The target was a bacterial cytosolic protein.

Target sequence: MTIGSHSHTNTKQIANRLSKIEGHVRSIKEMVLSERDCSEILIQIAAVQSALQKTGKVILEEHLEHCIVEAIREHDQKEPLDKFKDALAKFIR

Starting binder sequence: DESIEFRIQKIRMVLEILRSAVEAIRQLAEEAKSESGKESLEWIADHLEGLIDELEDKLEEEEEAAQ

Co-folded model of the target and the binder:
Amino acid sequence: MTIGSHSHTNTKQIANRLSKIEGHVRSIKEMVLSERDCSEILIQIAAVQSALQKTGKVILEEHLEHCIVEAIREHDQKEPLDKFKDALAKFIR
Amino acid sequence: DESIEFRIQKIRMVLEILRSAVEAIRQLAEEAKSESGKESLEWIADHLEGLIDELEDKLEEEEEAAQ
């Protein structure tokens, strides 16, 4: 893939990550209905939390790349970097 | 909901992303074929370093609060 194809490739990767998380959450629901041990269920919840954090990292990396490209295209305009700073503040909260 | 430890982990993850980006951008600036390309890349790296500095200050505050 070329440099200019990030939006389509990364969207599919992010969606695939979310689809796996969705299936994992559904599996946890079935564990609860089957009355599996609480410790088993909590391990799976922790795994979903970790997967969501990794997905958030991919989204942030893509957003940063986009903001950098936009800043270059607009001849060192700081607005795209300010938007990225705002997104970081929301993610960290 | 959000513990101090969770915020510290997110700040550290963001710092890793930013430091890696600055390093890559500085290297690209050294390899730039034009002065305007070099100046644009260094301008971006400078702004990201400012954000790194702000986040390092925030990380220190959060780590002190966790003691």

All structures and outcomes here were predicted by computation, and none was measured in a binding experiment.

The first candidate combined p.Lys10Glu/p.Glu54Ala/p.Leu55Met/p.Lys58Arg in the binder and was disfavored by the calculation. It reversed a charge on the first helix and altered three side chains on the second. Neither it nor the starting design could be placed reliably on the target, so contacts could not explain the difference. The starting design remained the baseline.

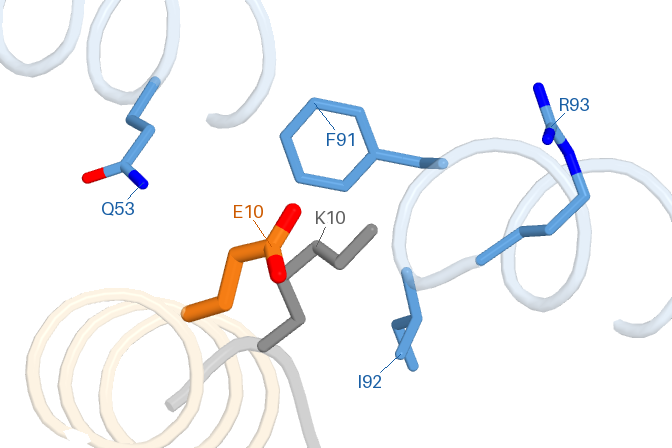
The p.Lys10Glu replacement, with the old side chain in gray, the new one in orange, and target residues Gln53, Phe91, Ile92 and Arg93 in blue. Here and below, any dashes link polar atoms that lie close in one sampled model; only those that persist from model to model count as bonds in the text.

With p.Phe6Lys, predicted binding was essentially unchanged. The lysine, which replaced an aromatic ring on the first helix, only grazed the target's Gln49. It was not kept.

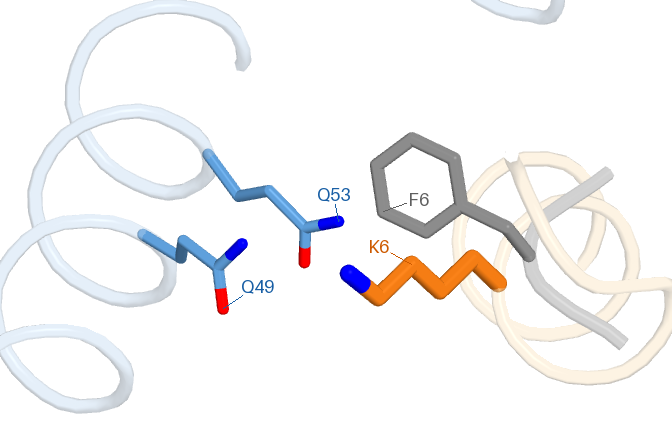
The p.Phe6Lys replacement beside target Gln49 and Gln53.

Next came p.Phe6Thr/p.Leu18Glu/p.Glu54Arg/p.Leu55Lys, and predicted affinity decreased. A leucine on each helix became a charged residue, which may have removed useful hydrophobic surface, although there was no dependable binding mode in which to check that idea.

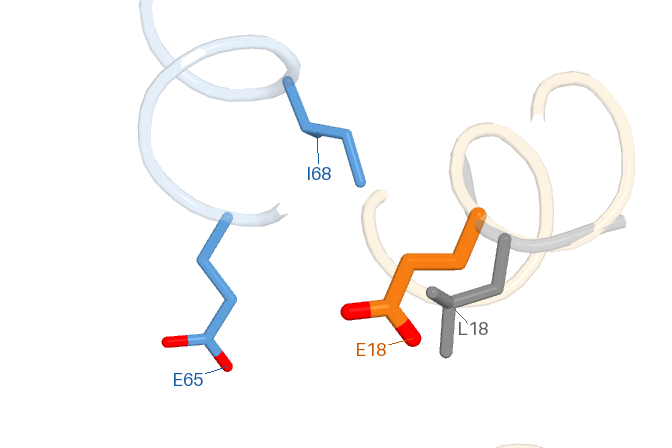
The p.Leu18Glu replacement near target Glu65 and Ile68, with the old binder superimposed on the new pose.

For p.Arg7Trp, computed binding went down. Trading a flexible, positive side chain for a large aromatic one on the first helix left the binder's position unresolved, with no contacts to interpret.

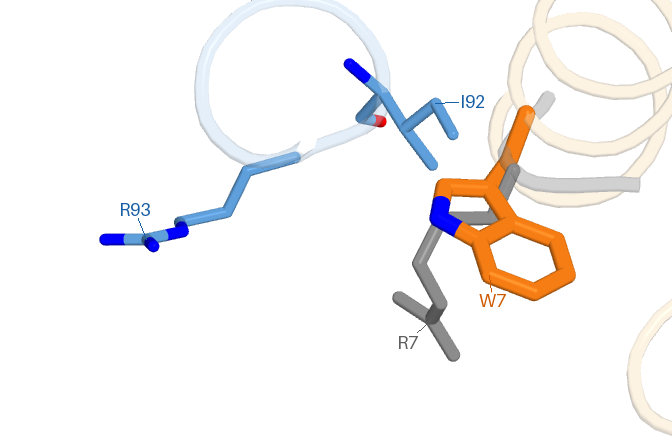
The p.Arg7Trp replacement beside target Ile92 and Arg93.

The replacement p.Ala21Leu made the modelled interaction weaker. It added hydrophobic bulk farther along the first helix, but the binder still had no settled place on the target.

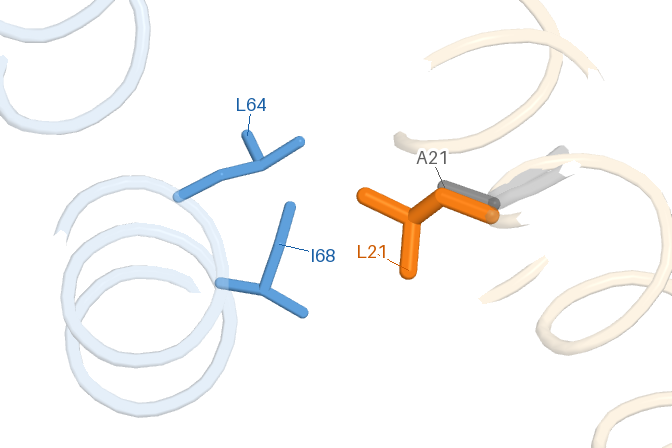
The p.Ala21Leu replacement near target Leu64 and Ile68.

The candidate p.Arg7Gln/p.Met13Phe/p.Leu51Met/p.Glu54Ile was disfavored by the calculation. It removed a charge from each helix and made the binder more hydrophobic overall. Its placement stayed uncertain, and the loss could not be assigned to any one replacement.

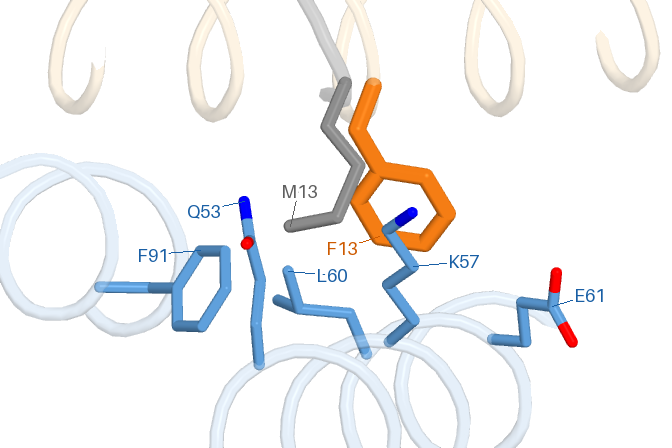
The p.Met13Phe replacement with target Gln53, Lys57, Leu60, Glu61 and Phe91.

With p.Ser40Arg, predicted affinity increased greatly. The binder now adopted a well-defined position. Its new arginine, on the second helix, formed hydrogen bonds to the backbone of target Ala71, Ile72 and Glu74, where a helix gave way to a loop. It also rested against target Gln77 and bonded to that residue through its own backbone.

The end of a helix often exposes carbonyl oxygens that lack their usual partners. Arginine is long, positively charged and able to donate several hydrogen bonds, so it probably anchored the binder at a site that serine was too short to span. This candidate became the baseline.

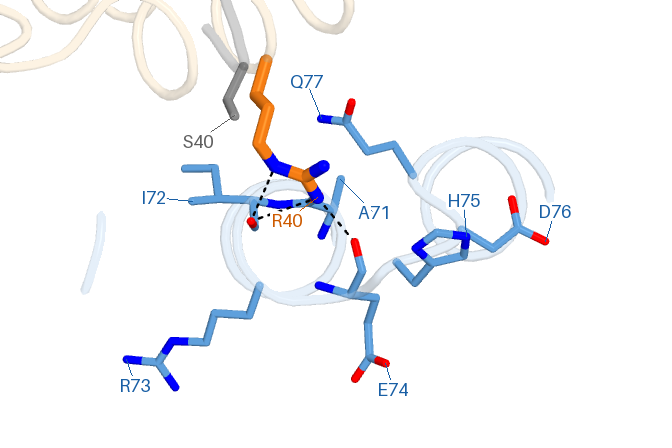
The p.Ser40Arg replacement with the target stretch from Ala71 to Gln77.

After p.Glu16Asp, predicted binding was weaker. Glu16, on the binder's first helix, had formed a salt bridge with target Lys57, whereas aspartate made no lasting contact. Both carry the same charge, so the likely cause was reach: aspartate is shorter by one methylene group.

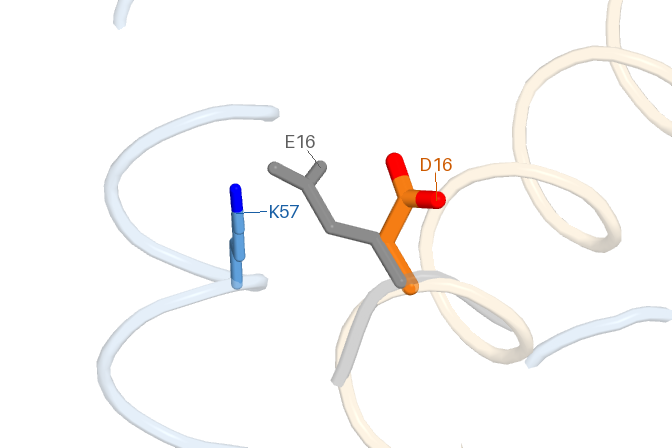
The p.Glu16Asp replacement and target Lys57.

The combination p.Leu18Phe/p.Ile25Gln/p.Trp43Phe/p.Leu51Lys sent computed binding sharply down. In the baseline, binder Leu18 had brushed target Leu64 and Phe84, and binder Ile25 had sat against target Ile68. On the second helix, Trp43 had covered target Gln77, Lys78 and Leu81, while Leu51 lay against target Lys85. The altered binder no longer docked reliably. Putting a polar glutamine against isoleucine and a lysine next to another lysine could both have hurt, but their effects were not separated from the rest.

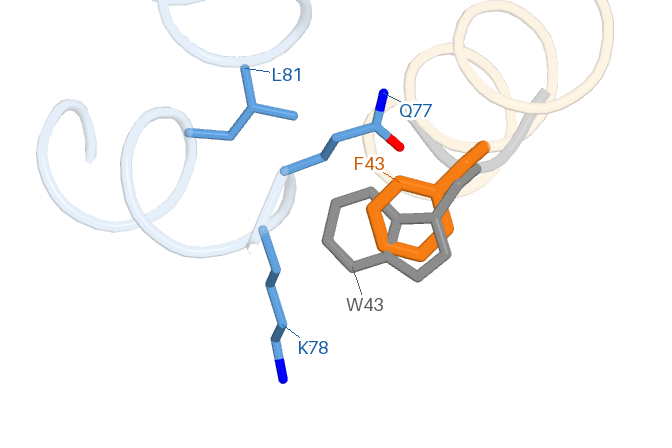
The p.Trp43Phe replacement beside target Gln77, Lys78 and Leu81.

When p.Ala21Leu was tried on the baseline carrying Arg40, the modelled interaction got much weaker. The alanine had touched target Met1, and with leucine the defined binding mode disappeared. Since leucine was disfavored on both backgrounds, this position may have had room only for a small side chain.

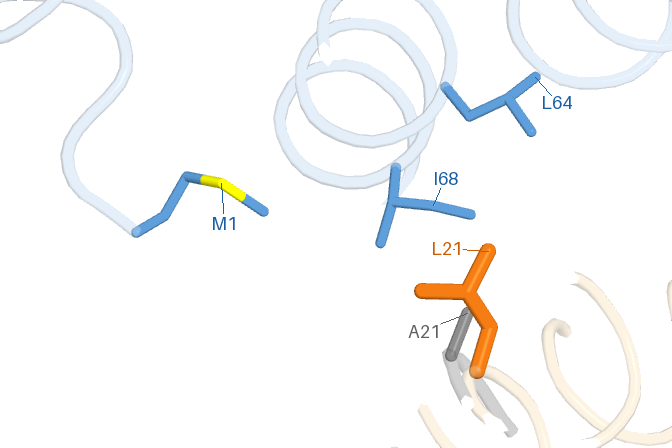
The p.Ala21Leu replacement with target Met1, Leu64 and Ile68.

With p.Arg40Gln, predicted affinity decreased. Glutamine kept a hydrogen bond to the backbone of target Ile72 and nestled against Ile72 and Gln77, but the bonds to Ala71, Glu74 and Gln77 were gone. Elsewhere, binder Ile44 and His47 lost touch with target Ala71 and Lys78, respectively, while binder Phe6 met target Gln53. A shorter, neutral amide apparently reproduced only part of arginine's hold on the helix end.

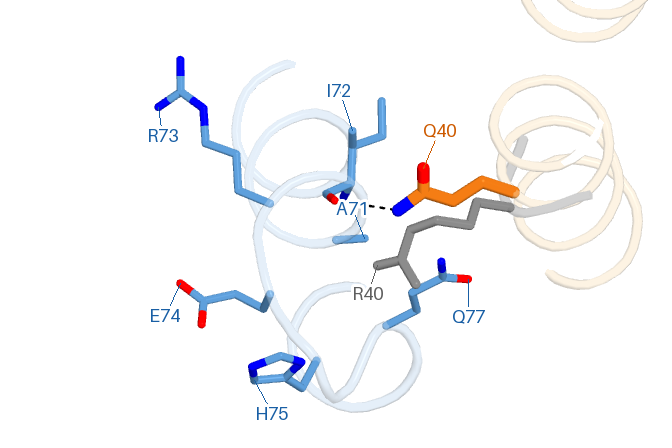
The p.Arg40Gln replacement with target Ala71 through His75 and Gln77.

The replacement p.His47Met was strongly disfavored by the calculation. On the second helix, histidine had contacted target Lys78 and Leu81, and methionine retained only Leu81. Binder Ile17, Leu18 and Leu55 gained contacts with target Leu60, Phe84 and Leu88, respectively. However, binder Met13 parted from target Phe91, and the backbone of binder Arg40 lost its bond to target Gln77. These scattered changes suggested a shift of the whole binder that the added hydrophobic contacts did not pay for.

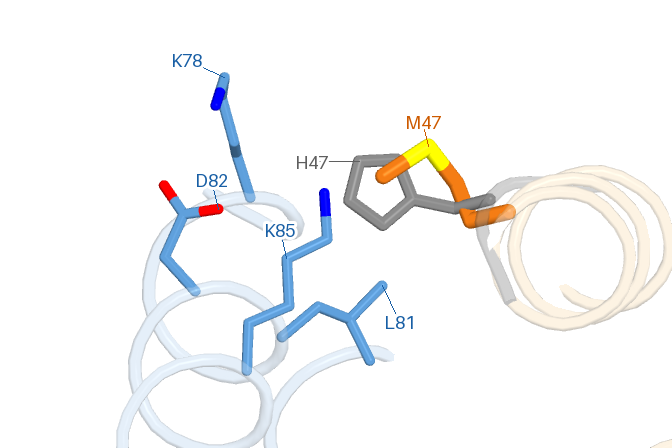
The p.His47Met replacement near target Lys78, Leu81, Asp82 and Lys85.

For p.Phe6Trp, predicted binding was weaker. Phenylalanine had only skimmed target Gln49, while the larger ring lay against target Gln53. Binder Lys10 also gained a hydrogen bond to the backbone of target Ile92, though binder His47 lost target Lys78. This mixture of gains and losses did not clearly explain the decline.

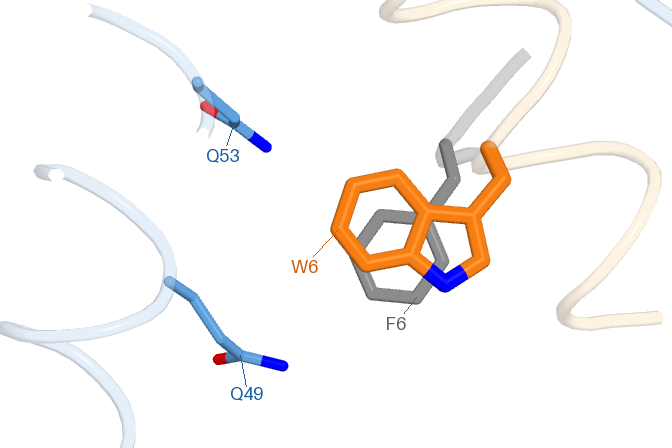
The p.Phe6Trp replacement beside target Gln49 and Gln53.

With p.Arg7Tyr, computed binding went down steeply. Arginine had made only glancing contact with target Ile92, whereas tyrosine pressed against both Ile92 and Arg93, and binder Leu18 reached target Phe84. Meanwhile, binder Met13 and His47 came away from target Phe91 and Lys78, respectively. Together with the earlier tryptophan, this suggested that a bulky ring at position 7 fitted poorly with the wider interface.

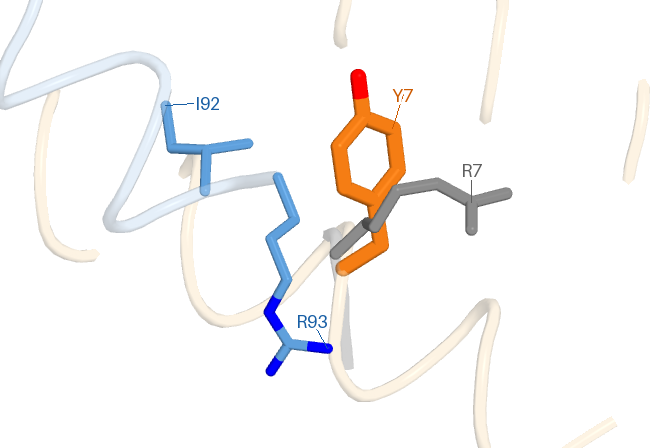
The p.Arg7Tyr replacement beside target Ile92 and Arg93.

The candidate p.Glu54Tyr brought a large decrease in predicted affinity. Glu54, on the second helix, had formed a salt bridge with target Lys85, and the uncharged tyrosine found no consistent partner. Binder Phe6 settled against target Gln49 and Gln53, but binder Met13, Ile44 and His47 lost their respective contacts with target Phe91, Ile72 and Lys78. Removing the charge pair was the most direct explanation, possibly compounded by loosening elsewhere.

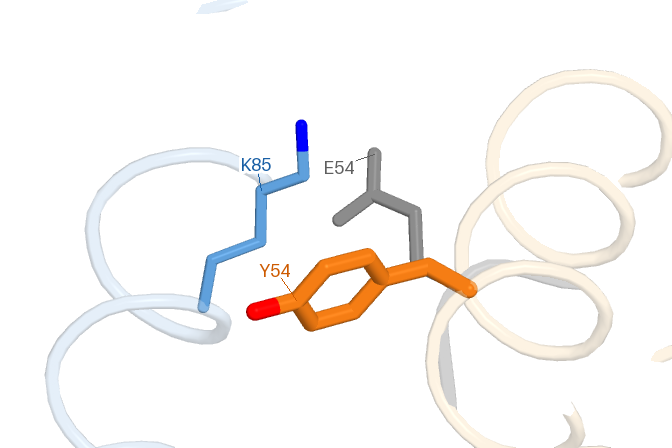
The p.Glu54Tyr replacement and target Lys85.

Following p.Phe6Tyr, the modelled interaction got weaker. The ring exchanged a faint contact with target Gln49 for a faint one with Gln53, and its new hydroxyl made no hydrogen bond to the target. Binder His47 again lost target Lys78. Neither enlarged aromatic side chain had helped here, although the contacts gave little indication why.

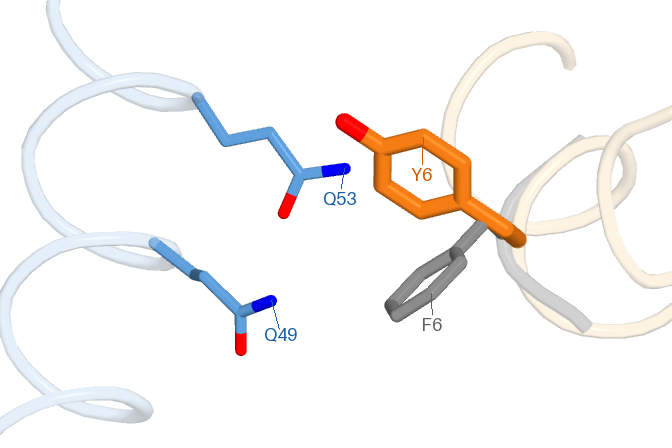
The p.Phe6Tyr replacement beside target Gln49 and Gln53.

With p.Lys10Arg, predicted binding was much stronger. This first-helix lysine had already leaned on target Phe91 and Ile92 and donated a hydrogen bond to the Phe91 backbone. Arginine preserved those interactions, added bonds to the backbone of target Ile92 and Arg93, and both touched and bonded to target Gln53. As the charge was unchanged, the benefit probably came from its broad guanidinium group, which could bridge a target helix and the end of the chain.

Binder Phe6 also closed in on target Gln49 and Gln53, and binder Leu18 on target Phe84. The contact between binder His47 and target Lys78 vanished here too, so its loss alone was unlikely to explain the earlier declines. The new baseline carried both Arg10 and Arg40.

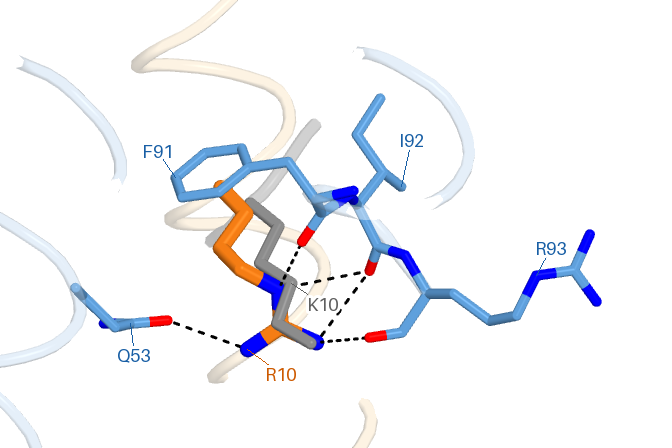
The p.Lys10Arg replacement with target Gln53, Phe91, Ile92 and Arg93.

The combination p.Phe6Met/p.Gly37Phe/p.Trp43Tyr/p.His47Tyr was favored by the calculation. Binder Met6 maintained the contacts with target Gln49 and Gln53. On the second helix, Phe37 just reached target Ile72, where glycine had made no regular contact, and Tyr43 stayed against target Gln77 and Leu81 while giving up Lys78. Binder Tyr47 still rested on target Leu81 but added hydrogen bonds to its backbone and to target Asp82. Binder Leu51 also gained target Phe84.

Tyrosine's pairing of a ring with a hydroxyl plausibly suited the neighboring leucine and aspartate, but no single replacement could be credited with the gain. All four were kept.

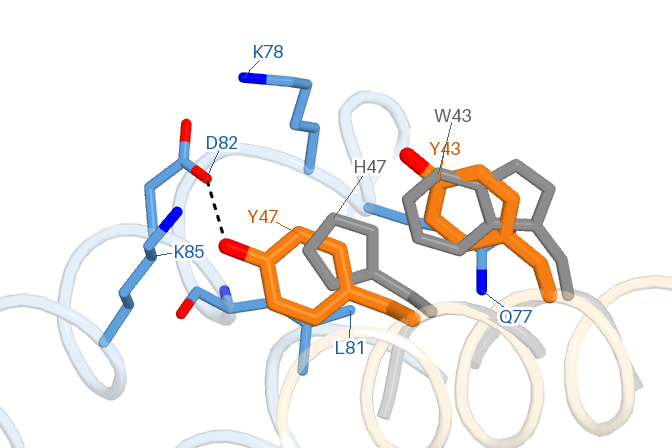
The p.Trp43Tyr/p.His47Tyr replacements with target Gln77, Lys78, Leu81, Asp82 and Lys85.

That candidate was the best overall. It differed from the start by p.Phe6Met/p.Lys10Arg/p.Gly37Phe/p.Ser40Arg/p.Trp43Tyr/p.His47Tyr, and had much stronger predicted binding and a well-defined modelled interface.

Final binder sequence: DESIEMRIQRIRMVLEILRSAVEAIRQLAEEAKSESFKERLEYIADYLEGLIDELEDKLEEEEEAAQ

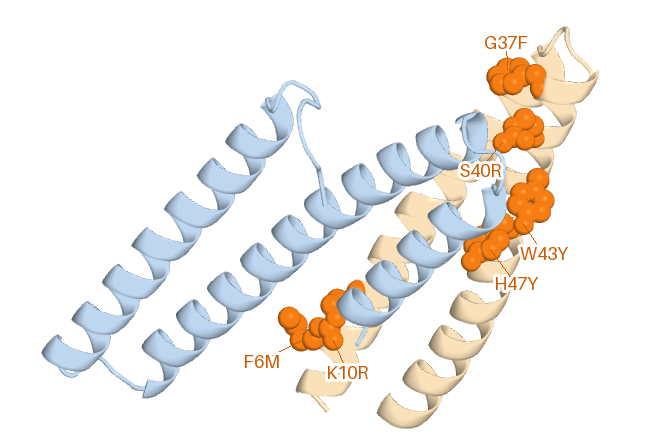
The whole final complex, with the target in pale blue, the binder in pale orange, and side chains that differ from the start as orange spheres.

Against this target, the predictions most clearly favored arginine at binder positions 40 and 10, each bonding to target backbone. Arg40 held the helix end around Ala71 to Glu74, while Arg10 linked Gln53 with Phe91 and Ile92. They also favored glutamate at binder positions 16 and 54, long enough to pair with target Lys57 and Lys85.

Around those polar anchors, the favored design used hydrophobic side chains, mostly never varied on their own. Binder Ile11, Met13, Val14 and Leu55 covered the target patch of Leu88, Phe91 and Ile92. Binder Leu18 and Leu51 met target Phe84, and binder Ile25, Leu41 and Ile44 covered target Ile68 and Ile72. Tyrosines at 43 and 47 beside target Leu81 were favored as part of a group with Met6 and Phe37.

The predictions argued against shortening Glu16 or Arg40, enlarging Ala21, putting methionine at 47, or trading Glu54 for tyrosine. They also disfavored aromatic rings at 7, rings larger than phenylalanine at 6, and combinations that made the hydrophobic face polar or charged. Extra contact alone was a poor guide: the largest predicted gains came with side chains that could donate hydrogen bonds to the target's exposed backbone.